Stepwise mutation of a minibinder against a non-canonical purine NTP pyrophosphatase

The target was a non-canonical purine NTP pyrophosphatase from Bacteria candidate phyla. The site comprised several helices, a strand and adjoining loops, which presented a mixture of charged, polar and aromatic side chains.

Target sequence: MATLPVFITGNKDKADYLSRQLGIALEHQKVELDEIQETDPERLLEHKLQQAYAVVGGPVLVEDVSLSFDALNGLPGPYIKWFIDQAGAEACCRMLDGFTSRKAEAICTFGYYDGESFRYFQSRAKGTIAEHPRGENGFGWDKIFVNDGYEITRAEMDQATNELTYAEVMKPFREVRDYLNSLA

Starting minibinder, 72 residues: MKKLVVSMYVDFGDGDTPWITKEFESIEDFKEYLEDIKEEGNAYISGVNADADEEIQRQVYEAHEKFKEDME

The two are predicted to dock like this:
């Protein structure tokens, strides 16, 4: 018997946004999840999904977002929030000053677990890390990530430009939607 | 009466920063929403755009500026 998953978040607006993007009403629940020492999104999510399943007692959906720098062999990856929070956006830009590449990927991975099998859905948005944080809007690494095809950071984008790239380039919403619809 | 539609650039605290759009019954309803977000502390709103006349837009921007000051 296939049932729709509970999306793991404590933020109602995030859950509402996801439900609208998917065209599928999902329940949500806050669960504190461990970040194991792992850079592979699927292995990281496998642990989180098992934790969430144990608490929820049914199918779960978990999202993980990371920013990987090519010159640092994929770091900071899933730990980008710690780097931003502890060192700041300027320091994250400066990490690449000694390297010849500023190439990066913004990676969003969704994981699904129903107690029997795991499914993963991923988008990898290519870009570069700006030399300094730029932009009035946004917080965190929005001010440092420049999508390929653009010369401005995500934080410099106007709303229309940001939305044009968000759901289709930065997120794997189509794949998640298709899978969840297949469960009916 | 036409509802107040506000688009907001939201950081949900995990690097997930979409523009979202919400409808409010009034500018007072929007201000209350901002207070709720402040109290919960599980999101940050860094930008707003309102589909409203100039006076209401001004009030939306002012409420948002106060929100940012309070969160600082």
């Amino acid at each position: 018997m296939a049932t729709l998953p509970v999306f793991i978040t404590g933020n109602k607006d995030k859950a509402d946004y996801l439900s609208r993007q998917l065209g599928i009403a999902l329940e949500h629940q806050k669960v504190e999840l461990d970040e194991i020492q792992e850079t592979d999104p699927e292995r990281l999510l496998e642990h989180k999904l098992q934790q969430a399943y144990a608490v929820v007692g049914g199918p779960v959906l978990v999202e993980d977002v990371s920013l990987s720098f090519d010159a640092l062999n994929g770091l900071p990856g899933p730990y980008i929030k710690w780097f931003i929070d502890q060192a700041g956006a300027e320091a994250c830009c400066r990490m690449l000053d000694g390297f010849t590449s500023r190439k990066a990927e913004a990676i969003c991975t969704f994981g699904y677990y129903d107690g029997e099998s795991f499914r993963y859905f991923q988008s990898r948005a290519k870009g570069t890390i700006a030399e300094h944080p730029r932009g009035e809007n946004g917080f965190g690494w929005d001010k440092i990530f420049v999508n390929d095809g653009y010369e401005i950071t995500r934080a410099e984008m106007d709303q229309a430009t940001n939305e044009l790239t968000y759901a289709e380039v930065m997120k794997p919403f189509r794949e998640v939607r298709d899978y969840l619809n297949s469960l009916a | 009466m036409k509802k107040l539609v506000v688009s907001m650039y939201v950081d949900f605290g995990d690097g997930d920063t979409p523009w979202i759009t919400k409808e409010f019954e009034s500018i007072e309803d929007f201000k209350e929403y901002l207070e709720d977000i402040k109290e919960e502390g599980n999101a940050y709103i860094s930008g707003v755009n309102a589909d409203a006349d100039e006076e209401i837009q001004r009030q939306v921007y002012e409420a948002h500026e106060k929100f940012k000051e309070d969160m600082e």

All structures and effects on binding described here were inferred by computation, and none was observed experimentally. Each step was made on the working design, meaning the best design up to that point, and was compared with it.

In step 1, P18A left the ranking essentially unchanged and was not retained. Alanine in the binder's second strand lay against target Tyr17 and Tyr166, as proline had, suggesting that the proline ring was dispensable.

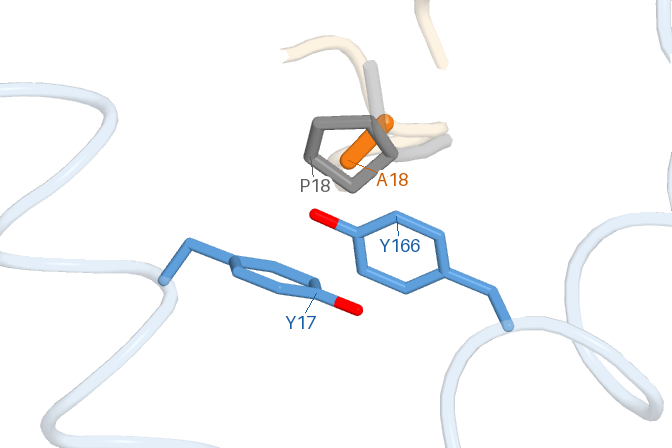
P18A beside target Tyr17 and Tyr166, with the old side chain in gray, the new one in orange and target residues in blue. In every panel, a dashed line is a polar contact in that particular model; some don't hold up in repeat predictions, and the text doesn't count them.

Step 2, Y9E, gave a predicted loss and was discarded. In the binder's first strand, Tyr9 had rested on target Asn137 and Gly138 and hydrogen-bonded to Asp142. Glutamate still touched Asn137 and bonded to the Gly138 backbone, but it replaced the bond to Asp142 with a probable repulsion between negative charges.

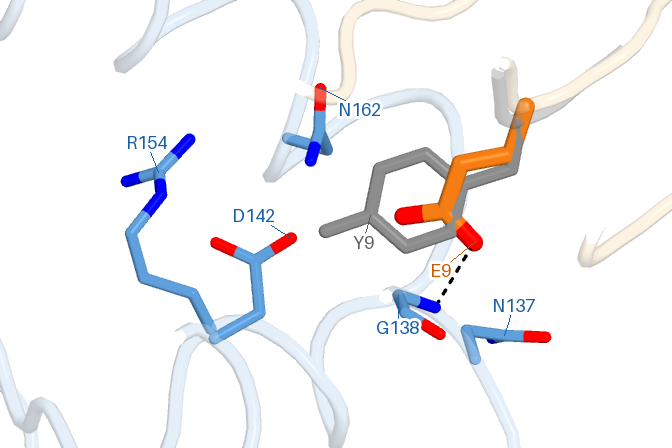
Y9E with target Asn137, Gly138 and Asp142.

Step 3 combined P18A with K68M and scored level with the working design, so neither was kept. Binder Ala18 again preserved the contacts with target Tyr17 and Tyr166, while position 68, in the binder's second helix, had no lasting contact with the target as either residue.

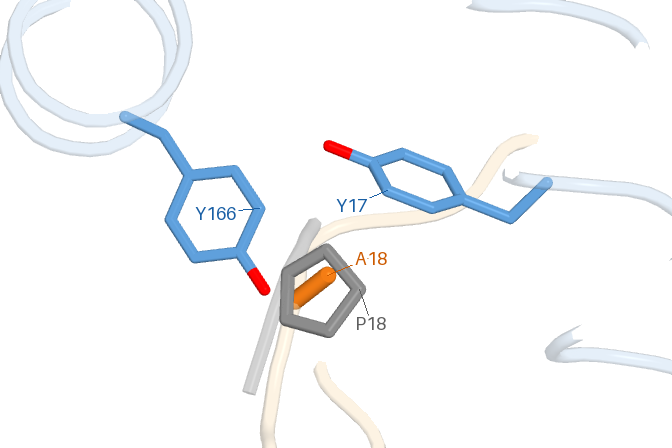
P18A near target Tyr17 and Tyr166.

With D14Q and Y33Q, step 4 ranked worse and was set aside. Binder loop residue 14 traded its salt bridge to target Lys14 for a hydrogen bond, shed its like-charge pairing with target Glu63, and reached target Val65 and Trp141. In the binder's first helix, Gln33 kept a hydrogen bond to target Asp13 but lacked tyrosine's close packing there. Loss of either the charge or the ring could have been responsible.

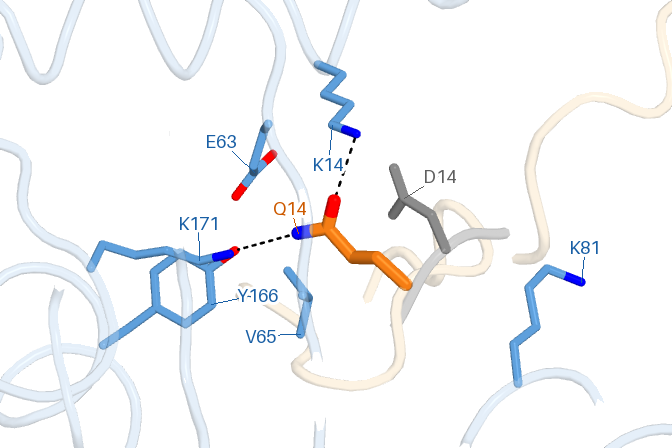
D14Q with target Lys14, Glu63 and Val65.

In step 5, T17S increased predicted affinity and entered the working design. Thr17, in the binder's second strand, had pressed against target Asp142 and hydrogen-bonded to it, whereas serine bonded through its backbone to target Asp142 and Asn162. Nearby, binder Gly15 gained a backbone bond to target Trp141, and binder Asp16 no longer lay close to target Glu63. Removing the methyl group may have let the strand and preceding loop settle more favorably.

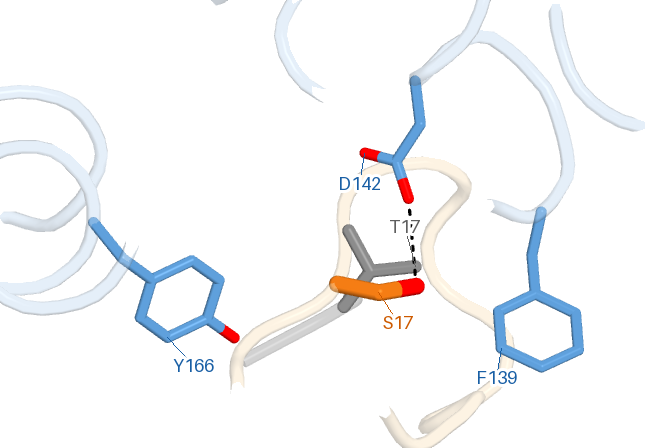
T17S among target Phe139, Asp142 and Tyr166.

Step 6, V10R with P18A, was superior by the score, and both mutations were carried forward. Val10, in the binder's first strand, had only grazed target Phe139, but the longer, positively charged arginine reached target Asp13 and formed a salt bridge. Binder Ala18 maintained the contact with target Tyr166. Since P18A alone had been neutral earlier, the salt bridge seemed the likelier cause, although V10R was not tested alone.

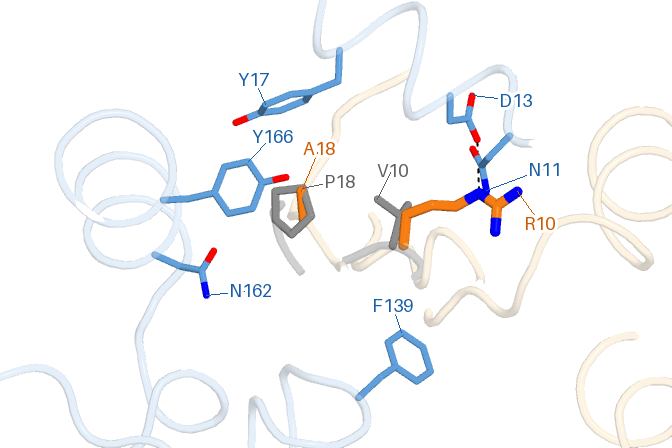
V10R and P18A with target Asp13, Tyr17, Phe139 and Tyr166.

N42P, in step 7, scored below the working design and was dropped. Both residues at this binder loop position touched target Phe139, but binder Glu40 lost its backbone bond to target Asn11 and came near the similarly charged target Asp13. Proline's restricted backbone may have displaced the end of the adjacent helix.

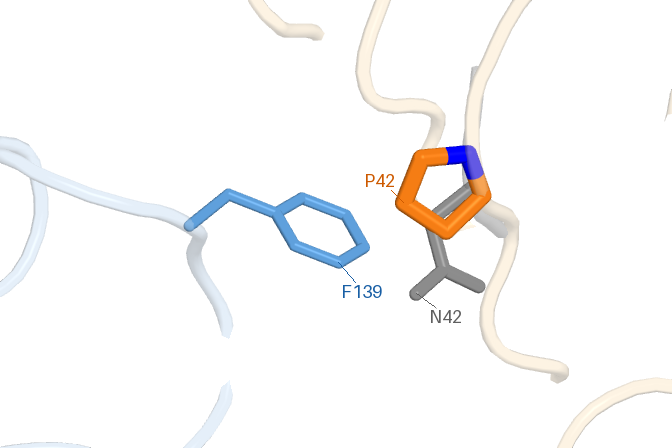
N42P next to target Phe139.

Step 8 introduced F12R and E40M, produced a large predicted loss and was rejected. Binder Phe12 had nestled against target Asn11, Asp13 and Lys14. Arginine in this loop kept the Lys14 contact and bonded to target Tyr166, but brought positive charge near target Lys171. Binder Met40 merely brushed target Gly10, giving up the hydrogen bonds of Glu40 to target Asn11 and the Lys12 backbone. Both mutations thus withdrew contacts from the same stretch, and their effects could not be separated.

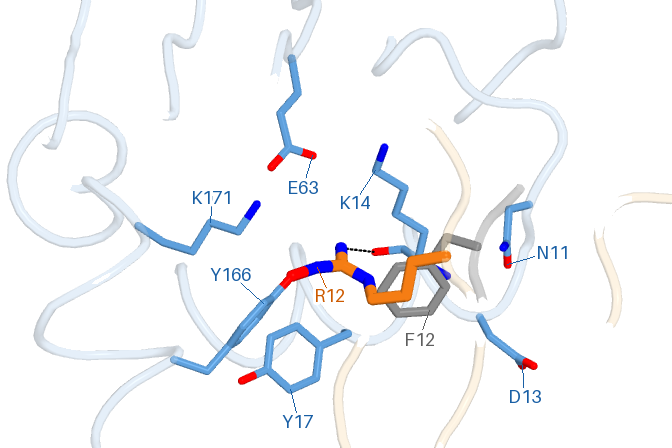
F12R with target Asn11, Asp13, Lys14, Tyr166 and Lys171.

In step 9, D11R decreased predicted affinity and was not adopted. Either side chain at this first-strand position leaned on target Phe139, so the direct contact did not explain the result. The effect may have been indirect, since binder Gly15 lost its bond to target Trp141 and binder Asp16 drew away from target Val65 and Tyr166.

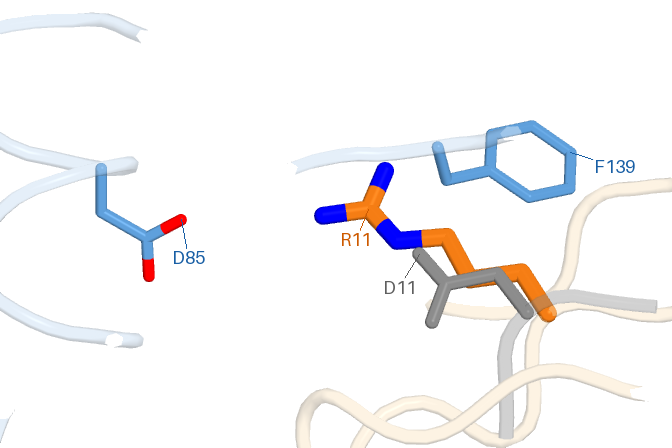
D11R with target Asp85 and Phe139.

A18F ranked far worse in step 10, and alanine was retained. Phenylalanine touched target Tyr17 as well as Tyr166, but binder Ile20 lost its own contact with Tyr17, and binder Phe12 and Glu40 lost backbone bonds to target Asn11. Given that proline and alanine were both tolerated, the aromatic ring was probably too bulky for this space.

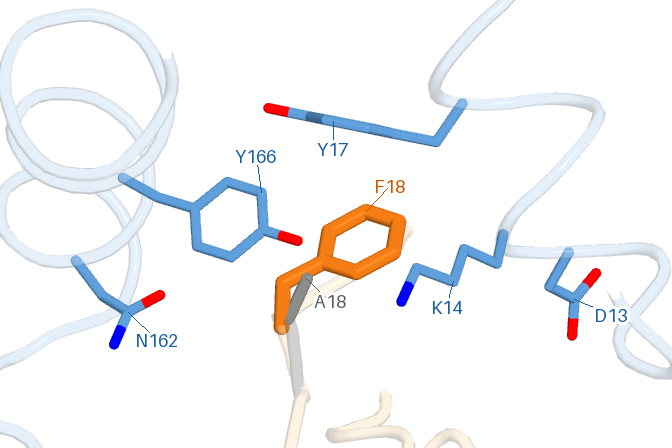
A18F beside target Tyr17 and Tyr166.

Step 11 paired R10V with F67Y; it was inferior by the score and was not kept. Restoring valine removed the salt bridge to target Asp13, while binder position 67 stayed clear of the target. This fitted a useful role for binder Arg10, though an effect of F67Y on the second helix could not be excluded.

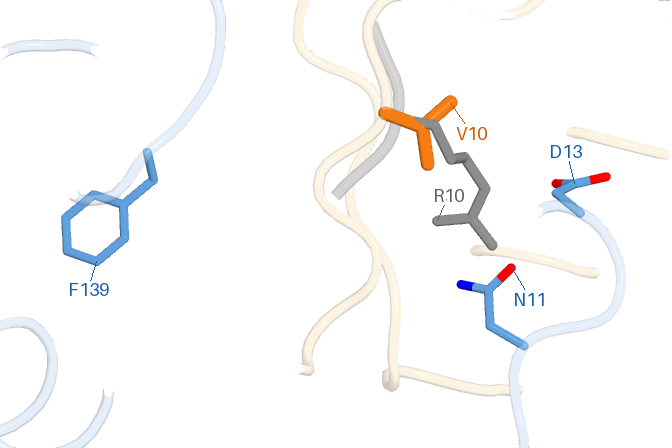
R10V with target Asn11, Asp13 and Phe139.

S7A and D11N together gave a predicted loss in step 12 and were discarded. Without its hydroxyl, residue 7 in the binder's first strand no longer hydrogen-bonded to target Gln159. Binder Asn11 remained against target Phe139 but lacked aspartate's charge. Either change might have mattered.

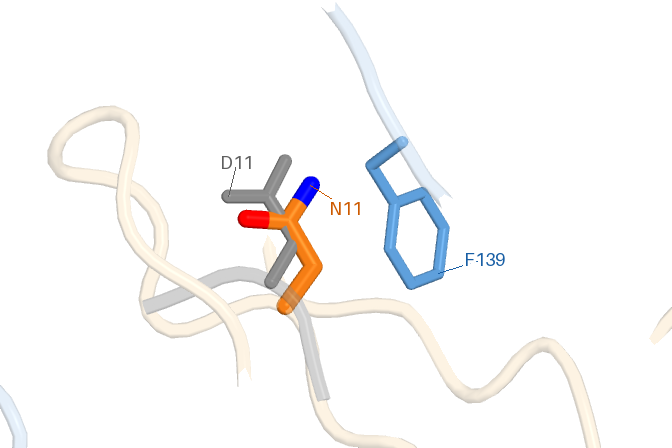
D11N next to target Phe139.

In step 13, Y44Q scored above the working design and was incorporated. Tyr44, in the binder's third strand, had lain against target Phe139. Glutamine preserved that contact and added hydrogen bonds to the backbone of target Glu136 and Gly138, while binder Tyr9 gained a bond to target Asn162. A flexible amide appeared better suited than a rigid ring to the exposed backbone of this target loop.

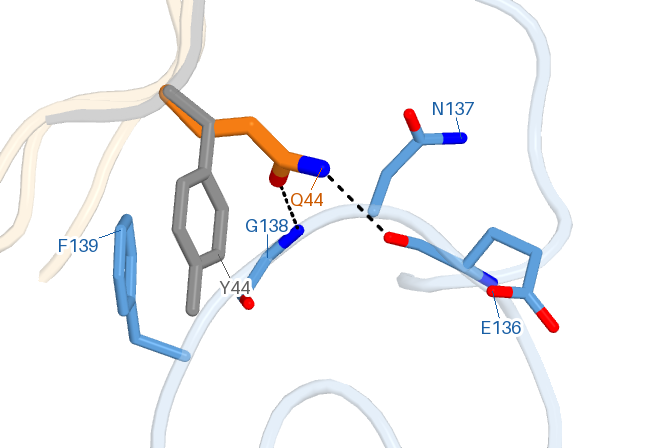
Y44Q along target Glu136, Asn137, Gly138 and Phe139.

Step 14, K68M alone, made no appreciable difference to predicted affinity and was not retained. As in step 3, neither side chain engaged the target steadily.

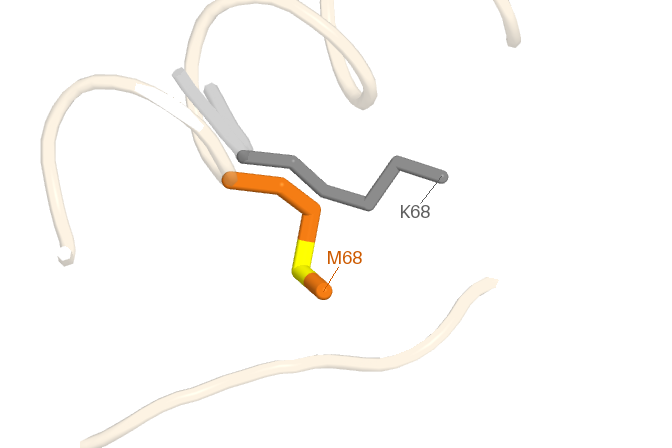
K68M, with no target residue near enough to be drawn.

Step 15, F12M with S46A, ranked worse and was set aside. Binder Met12 contacted target Lys14 and Tyr17 but abandoned Asn11 and Asp13, and third-strand residue 46 lost its marginal contact with target Gln159. Hydrogen bonds from binder Ser7 to target Gln159 and from binder Tyr9 to target Asp142 also disappeared. Losing the aromatic ring may have shifted the interface, but neither mutation was isolated.

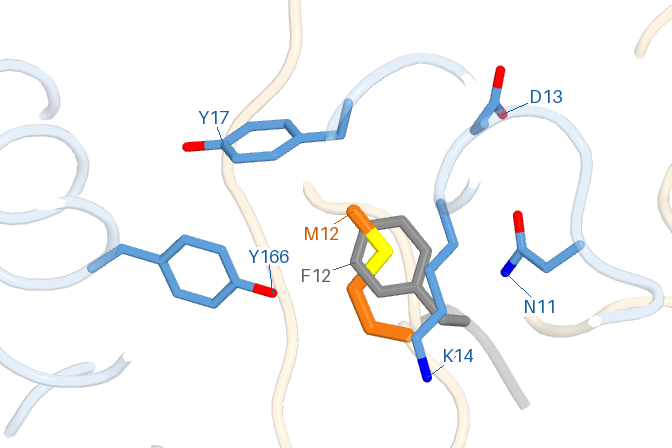
F12M with target Asn11, Asp13, Lys14 and Tyr17.

The best design overall was that of step 13, carrying V10R, T17S, P18A and Y44Q. It ranked far better than the starting design, and its interface was predicted with confidence.

Final sequence: MKKLVVSMYRDFGDGDSAWITKEFESIEDFKEYLEDIKEEGNAQISGVNADADEEIQRQVYEAHEKFKEDME

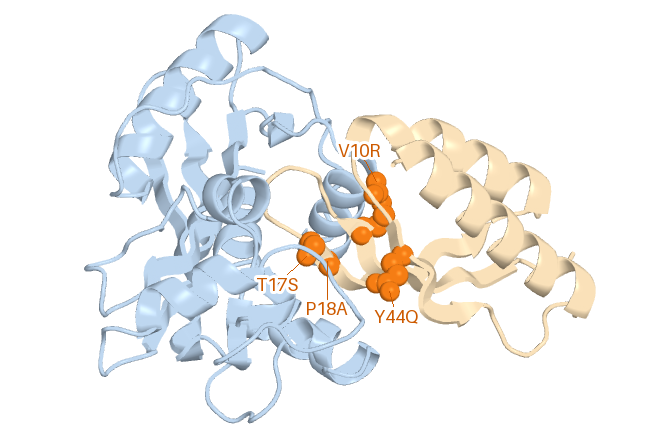
The final complex, with the target in pale blue, the binder in pale orange and side chains that differ from the start as orange spheres.

Overall, the predictions favored a binder that surrounded target Asp13 with positive and hydrogen-bonding groups, here Arg10, Lys22 and Tyr33. They also favored polar partners for the target stretch from Glu136 to Asp142, supplied by a tyrosine at binder position 9, a small serine at 17 and a glutamine at 44. Binder position 18 needed a compact side chain against target Tyr166, and aspartate was preferred to arginine at position 11. Evidence from paired mutations, which was less certain, supported keeping binder Phe12 and Glu40 beside target Asn11, binder Asp14 opposite target Lys14, and binder Ser7 bonded to target Gln159. The predictions disfavored an acidic side chain at binder position 9 facing target Asp142, a bulky ring at binder position 18 and proline in the binder loop at position 42.